Target, a RelE/ParE family toxin of a type II toxin-antitoxin system from Alphaproteobacteria: MAEYRLSAQAEAQIDKILDWSQEKFGDLARERCAALLVAAMEDVAEDPEQKSVSWKRTAFGSIGAYHISHSRRRVPDPPGPGGDPRHFLVFRIGHEGIVDILGFIHERMLFGRALGRIVSENRGDT

Starting binder, a 118-residue nanobody (VHH): EVQLQESGGGLVQAGGSLRLSCAASGSISKLFKLGWYRQAPGKQREVVAVIFRWGPTKYVDSVKGRFTISRDNAKNTVYLQMNSLKPEDTAVYYCNVEDRGFNGFNEWGKGTLVTVSS

Structure prediction before any mutation:
Amino acid sequence: MAEYRLSAQAEAQIDKILDWSQEKFGDLARERCAALLVAAMEDVAEDPEQKSVSWKRTAFGSIGAYHISHSRRRVPDPPGPGGDPRHFLVFRIGHEGIVDILGFIHERMLFGRALGRIVSENRGDT
Amino acid sequence: EVQLQESGGGLVQAGGSLRLSCAASGSISKLFKLGWYRQAPGKQREVVAVIFRWGPTKYVDSVKGRFTISRDNAKNTVYLQMNSLKPEDTAVYYCNVEDRGFNGFNEWGKGTLVTVSS
């Protein structure tokens, strides 16, 4: 079983994504959203170099970006309109090949700026 | 970091039910994953059920529909409701908690024996 770790920022972002999903679309949407986020983290940890990962070079090293919708087949369809959260999971391959989940970037954000913030906030955690 | 104590094991007839409890010495609400594992004599420890911080649960196929993992964050307690028990469920059951932060940890209880007689 592939291991992964989460930054404190990534854990907090999951909480915020789920709170928003529950507030906007209700409890069933939150449950499905949580299942999708967990499935995405597992899929990245199992094969961090899969075709669905886009690699970006940064001043802080190579960073993988994985749109969580690539894991949607592992979870039930959404319970109603509003669908899935629309985020890139952002990660690096850390010590011993263990995946570090650094954070999540909504697909409509300026990706470069959001990535820079996530990477700088995690630069001391290796 | 967190000490775990299982209870609720014992001897039960096939088809019966048991509820296992795992009391934690500290808060479990923010821990990445809570789980129940089991080990039969001469076998490797296997996952039975897990519950993630954010709600998702997973079960080994052999217990799906019969076992339910749950948690009570106010009591810092994890439960395993075991229904329709079979002799193949006989094992020592272990509670586990896991944090996957960068300084994460993994803690195990001492185990509680469940014996299912035919």

The site on the target combined a helical surface, including E11, I14, D15, L18, E31, A34, A35 and V38, with strand residues such as Y4, R5, L6 and D100 and the loop residue S7. The binder's CDR2 lay mainly against the helices and its CDR3 against the strands. Residues are numbered sequentially along each chain, not by an antibody scheme. All structures and binding changes described here were predicted computationally, and none was measured. Each mutant was built on and compared with the reference, the best design up to that point.

## Mutant 1: positions 32 and 101

Combining F32->A in CDR1 with G101->S in CDR3 improved the modelled interface. Binder F32 had packed against target Y4 and L6, whereas alanine made no steady contact, and serine only grazed target R5, L6 and E11. Binder W54 exchanged packing on target E11 for the hydrophobic L6, V38 and M41, while binder F102 lost a backbone hydrogen bond to target R5. The repacking may explain the gain, but neither mutation could be credited alone. Both were carried forward in the new reference.

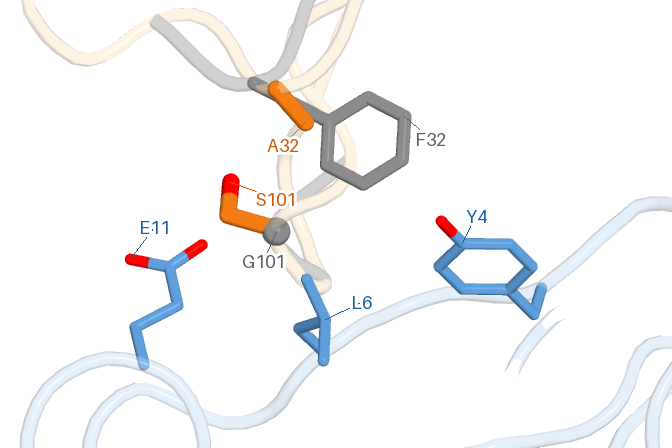
F32->A and G101->S near target Y4, L6 and E11, with old side chains in gray, new ones in orange and target residues in blue. The close-ups each come from a single predicted structure, whose polar contacts are dashed; the discussion ignores those that don't recur across predictions.

## Mutant 2: position 53

R53->H in CDR2 was predicted to weaken binding greatly. The arginine had formed salt bridges with E11 and D15 on a target helix, and histidine made no steady contact. Shorter and mostly uncharged, it was probably unable to serve this acidic pair.

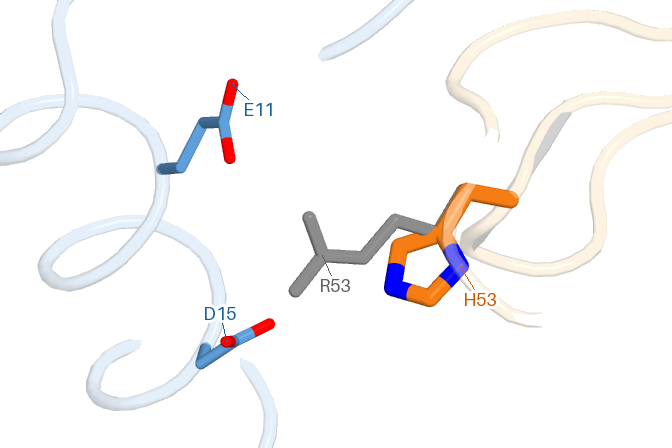
R53->H beside target E11 and D15.

## Mutant 3: positions 58 and 101

With K58->R in CDR2 and S101->W in CDR3, the design came out far behind in the prediction. Arginine kept the lysine's salt bridge to target E42 and added packing on M1 and E42, while tryptophan packed on target S7. Binder W54 regained target E11 but lost V38 and M41, and binder P56 lost target A35. A bulky ring at 101 might have shifted the binder, although this pair alone could not establish that.

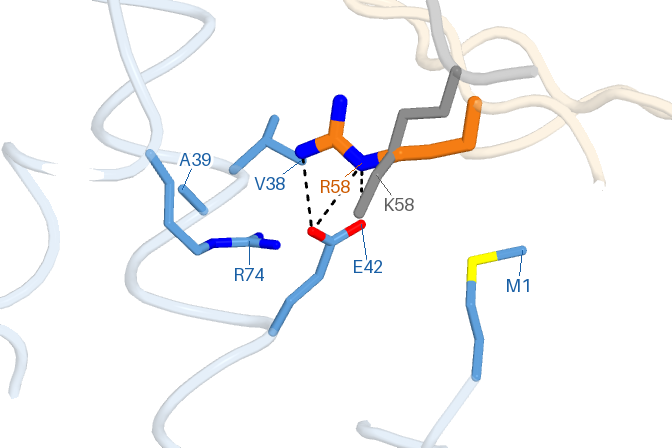
K58->R with target M1, V38, A39, E42 and R74.

## Mutant 4: position 58

K58->R alone left predicted binding essentially unchanged. Both basic side chains formed a salt bridge with target E42 and lay near the like-charged target R74. This pointed to S101->W, alone or in combination, as the liability in mutant 3. The reference kept K58.

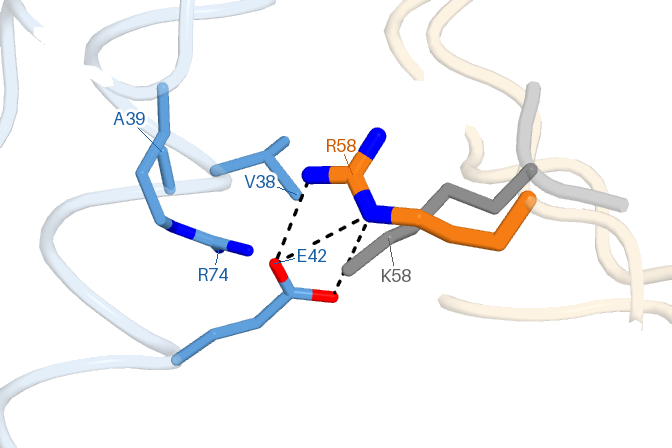
K58->R near target V38, A39, E42 and R74.

## Mutant 5: positions 53 and 56

The CDR2 pair R53->Y and P56->R was predicted to destabilize the complex severely. In the reference, R53 had bridged target E11 and D15, and P56 had rested on target A34, A35 and V38. The mutant could not be placed reliably, so its contacts were unknown. Removing a charge from the acidic pair and adding one at a nonpolar patch were both plausible causes.

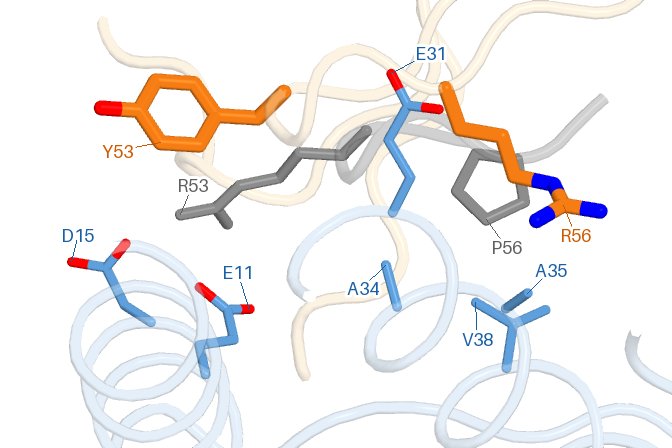
R53->Y and P56->R with target E11, D15, E31, A34, A35 and V38.

## Mutant 6: positions 58 and 100

The modelled interface deteriorated sharply with K58->F in CDR2 and R100->Y in CDR3. Phenylalanine gave up the salt bridge to target E42 and packed on target M1 instead. Tyrosine preserved the main-chain hydrogen bond to target L6 and extended packing from Y4 to R5 and L6. The extra packing apparently did not compensate for removing two positive charges, though their separate costs were unresolved.

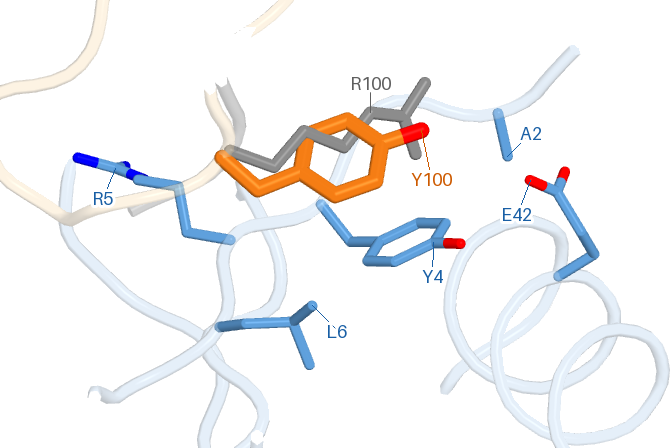
R100->Y with target A2, Y4, R5, L6 and E42.

## Mutant 7: position 102

F102->H in CDR3 was expected to reduce affinity substantially. The phenyl ring had packed against target R5, L6, S7, D100 and D125, whereas histidine made only a hydrogen bond to the D125 backbone. Despite the polar neighbors, a broad nonpolar ring seemed to suit this spot better than a smaller, polar one.

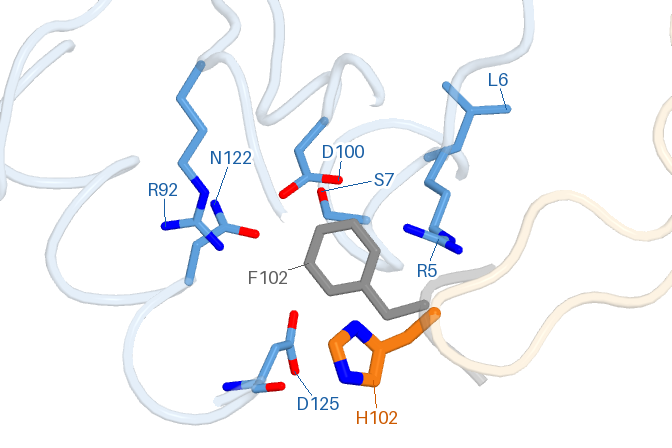
F102->H among target R5, L6, S7, R92, D100, N122 and D125.

## Mutant 8: position 53

R53->I came out behind in the prediction. Isoleucine lost the salt bridges to target E11 and D15 and formed nothing steady in their place, again suggesting a need for a long, positively charged side chain. The contacts did not explain why it cost less than histidine.

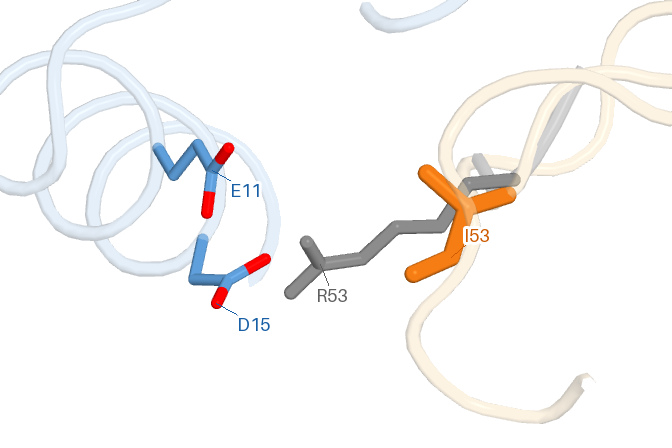
R53->I beside target E11 and D15.

## Mutant 9: position 55

G55->L in CDR2 was predicted to strengthen binding. Glycine had made no steady contact, but leucine packed on target A34, A35 and V38, a nonpolar helical patch well suited to an aliphatic side chain. Binder F52 and W54 lost target V38, and W54 also left M41 and regained E11. Binder P56 now packed on target E31, and binder R100 gained a hydrogen bond to the target Y4 backbone. Better coverage of the patch probably outweighed the losses. The new reference carried F32->A, G101->S and G55->L.

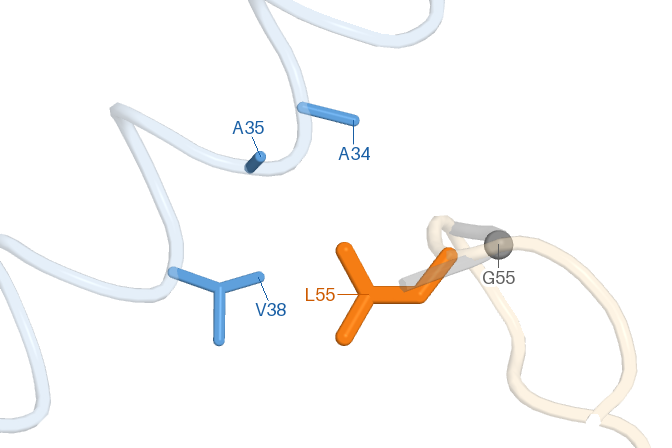
G55->L with target A34, A35 and V38.

## Mutant 10: position 32

The reversion A32->F made no appreciable difference to the modelled interface. The restored ring only brushed target Y4. Binder L55 lost target A35, and binder R100 lost its hydrogen bond to target Y4 and its packing on L6. An aromatic residue at 32 thus seemed dispensable in this background, and alanine was retained.

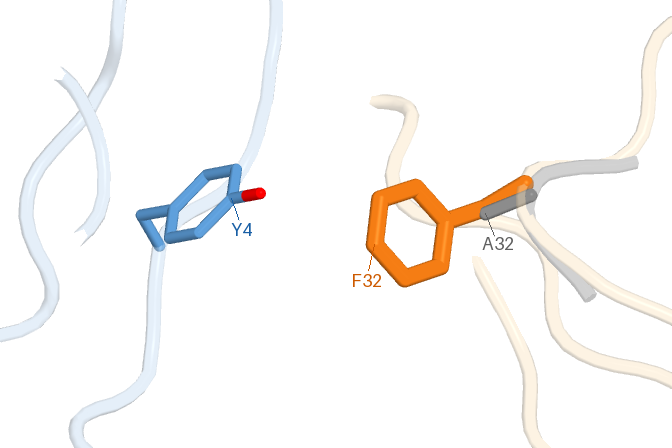
A32->F near target Y4.

## Mutant 11: positions 100 and 101

Together, R100->V and S101->V in CDR3 were predicted to weaken binding markedly. V100 kept the main-chain hydrogen bond and packing with target L6 but lost both the hydrogen bond and the packing with Y4. V101, like serine, scarcely met the target, and binder F102 gained a main-chain hydrogen bond to target L6. The loss of Y4 was one plausible cause; strain from adjacent beta-branched residues was another.

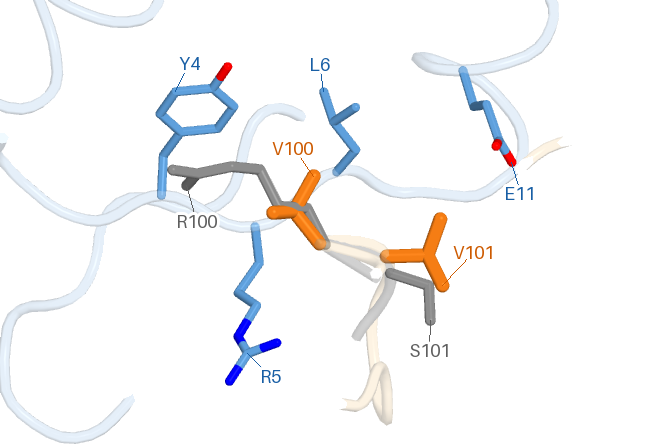
R100->V and S101->V with target Y4, R5, L6 and E11.

## Mutant 12: position 52

F52->H in CDR2 came out level with the reference in the prediction. Since the introduction of L55, F52 had made no steady target contact, and histidine only skimmed target V38. There was probably little to gain or lose here, and F52 stayed.

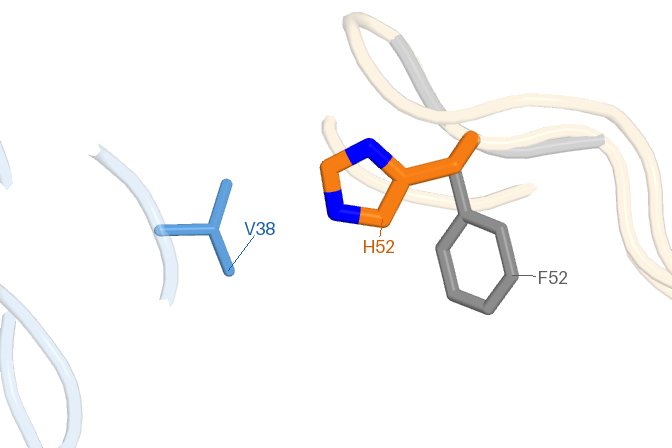
F52->H near target V38.

## Mutant 13: positions 52 and 99

Pairing F52->H with D99->S in CDR3 left the expected affinity about the same. Histidine again lay just within reach of target V38. Serine removed a negative charge near target E11 but made no steady contact, suggesting that any repulsion from binder D99 had been minor. Neither mutation was kept.

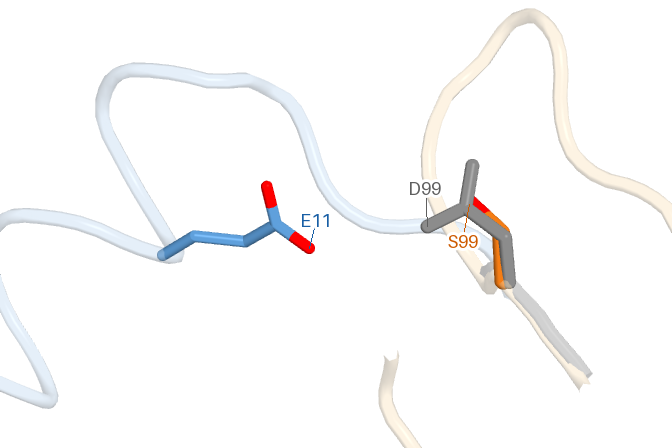
D99->S near target E11.

## Mutant 14: positions 32 and 99

A32->F with D99->S was predicted neither to stabilize nor to destabilize the complex. As in mutant 10, the ring grazed target Y4, and binder R100 lost its hydrogen bond to Y4 and its packing on target L6. Removing the like charge near target E11 again brought no evident benefit, and the reference stood.

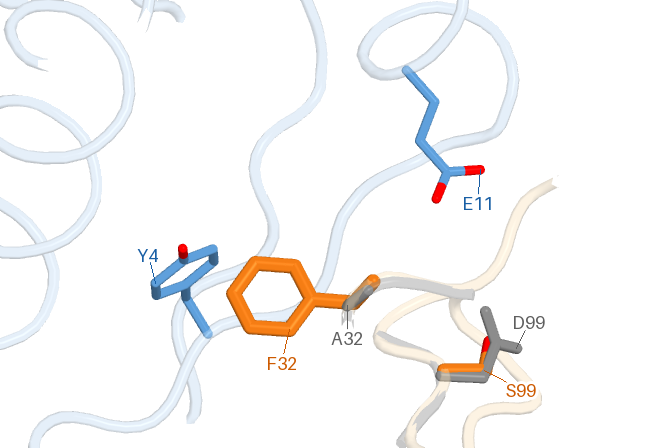
A32->F and D99->S with target Y4 and E11.

## Mutant 15: position 103

The modelled interface was indifferent to N103->D in CDR3. Neither residue contacted the target steadily, so the added charge apparently found no partner. N103 was retained.

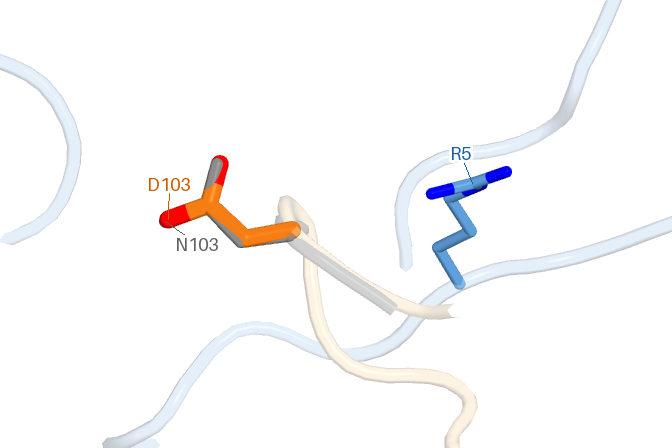
N103->D with target R5.

## Mutant 16: position 102

F102->V was expected to reduce affinity. Phenylalanine had packed on target R5, L6, S7 and D100, with its backbone hydrogen-bonded to R5. Valine made only glancing contact with target L6 and D125, and binder R100 lost its packing on L6. Taken with the histidine result, this suggested that position 102 needed size as well as hydrophobicity.

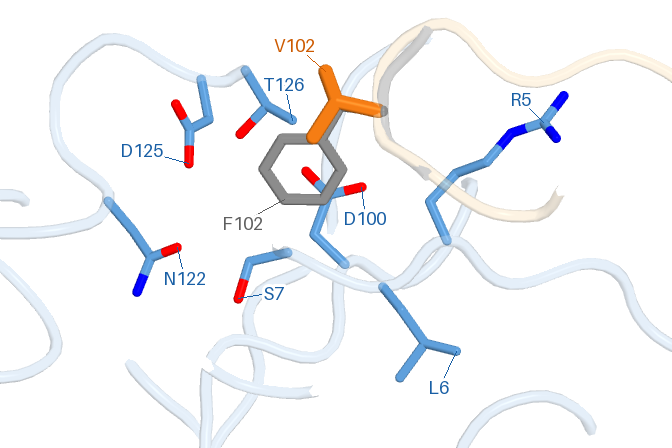
F102->V among target R5, L6, S7, D100, N122, D125 and T126.

## Mutant 17: position 100

R100->I was predicted to destabilize the complex. Isoleucine preserved packing on target Y4 and L6 and the main-chain hydrogen bond to L6, but not the hydrogen bond to the Y4 backbone. That bond alone was an incomplete explanation, since mutants 10 and 14 had lost it without penalty. Arginine's charge, length or flexibility may also have mattered.

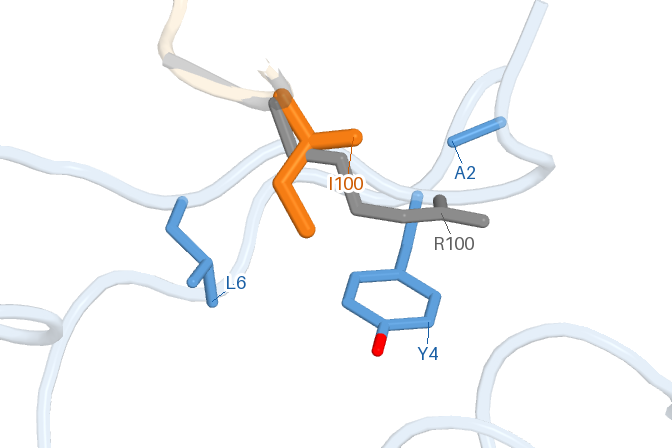
R100->I with target A2, Y4 and L6.

## Final design

The best design was mutant 9, carrying F32->A, G55->L and G101->S. It came out far ahead of the starting nanobody in the prediction, and its interface was modelled with confidence.

Final sequence: EVQLQESGGGLVQAGGSLRLSCAASGSISKLAKLGWYRQAPGKQREVVAVIFRWLPTKYVDSVKGRFTISRDNAKNTVYLQMNSLKPEDTAVYYCNVEDRSFNGFNEWGKGTLVTVSS

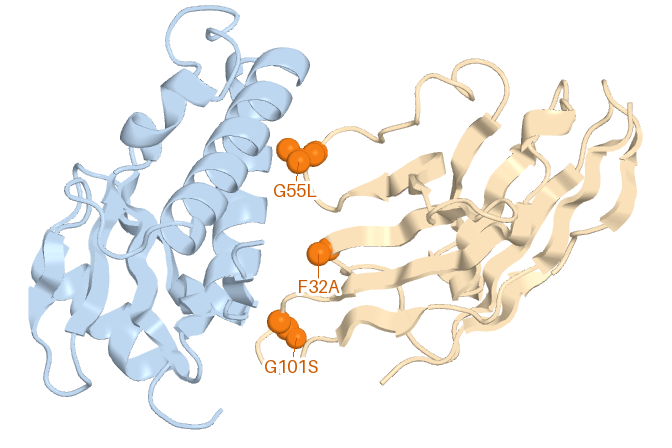
The final complex, with the target in pale blue, the binder in pale orange and side chains that differ from the start as orange spheres.

On the target's helices, the predictions favored a binder with arginine at 53 to pair with E11 and D15, and a nonpolar side chain such as leucine at 55 to cover A34, A35 and V38. Between them, binder W54, which was never varied, packed on target L6, E11, I14 and L18 and hydrogen-bonded to D15. Along the target's first strand, they favored arginine at binder position 100, with its main chain bonded to target L6, and a large hydrophobic ring at binder position 102 against target R5, L6, S7 and D100.

Combined mutations suggested, less firmly, keeping a small residue such as serine at binder position 101, proline at 56 and a basic residue at 58. Positions 32, 52, 99 and 103 tolerated the substitutions tried. The predictions argued most clearly against removing the charge at 53, replacing arginine at 100 with a hydrophobic residue, and making 102 smaller or more polar.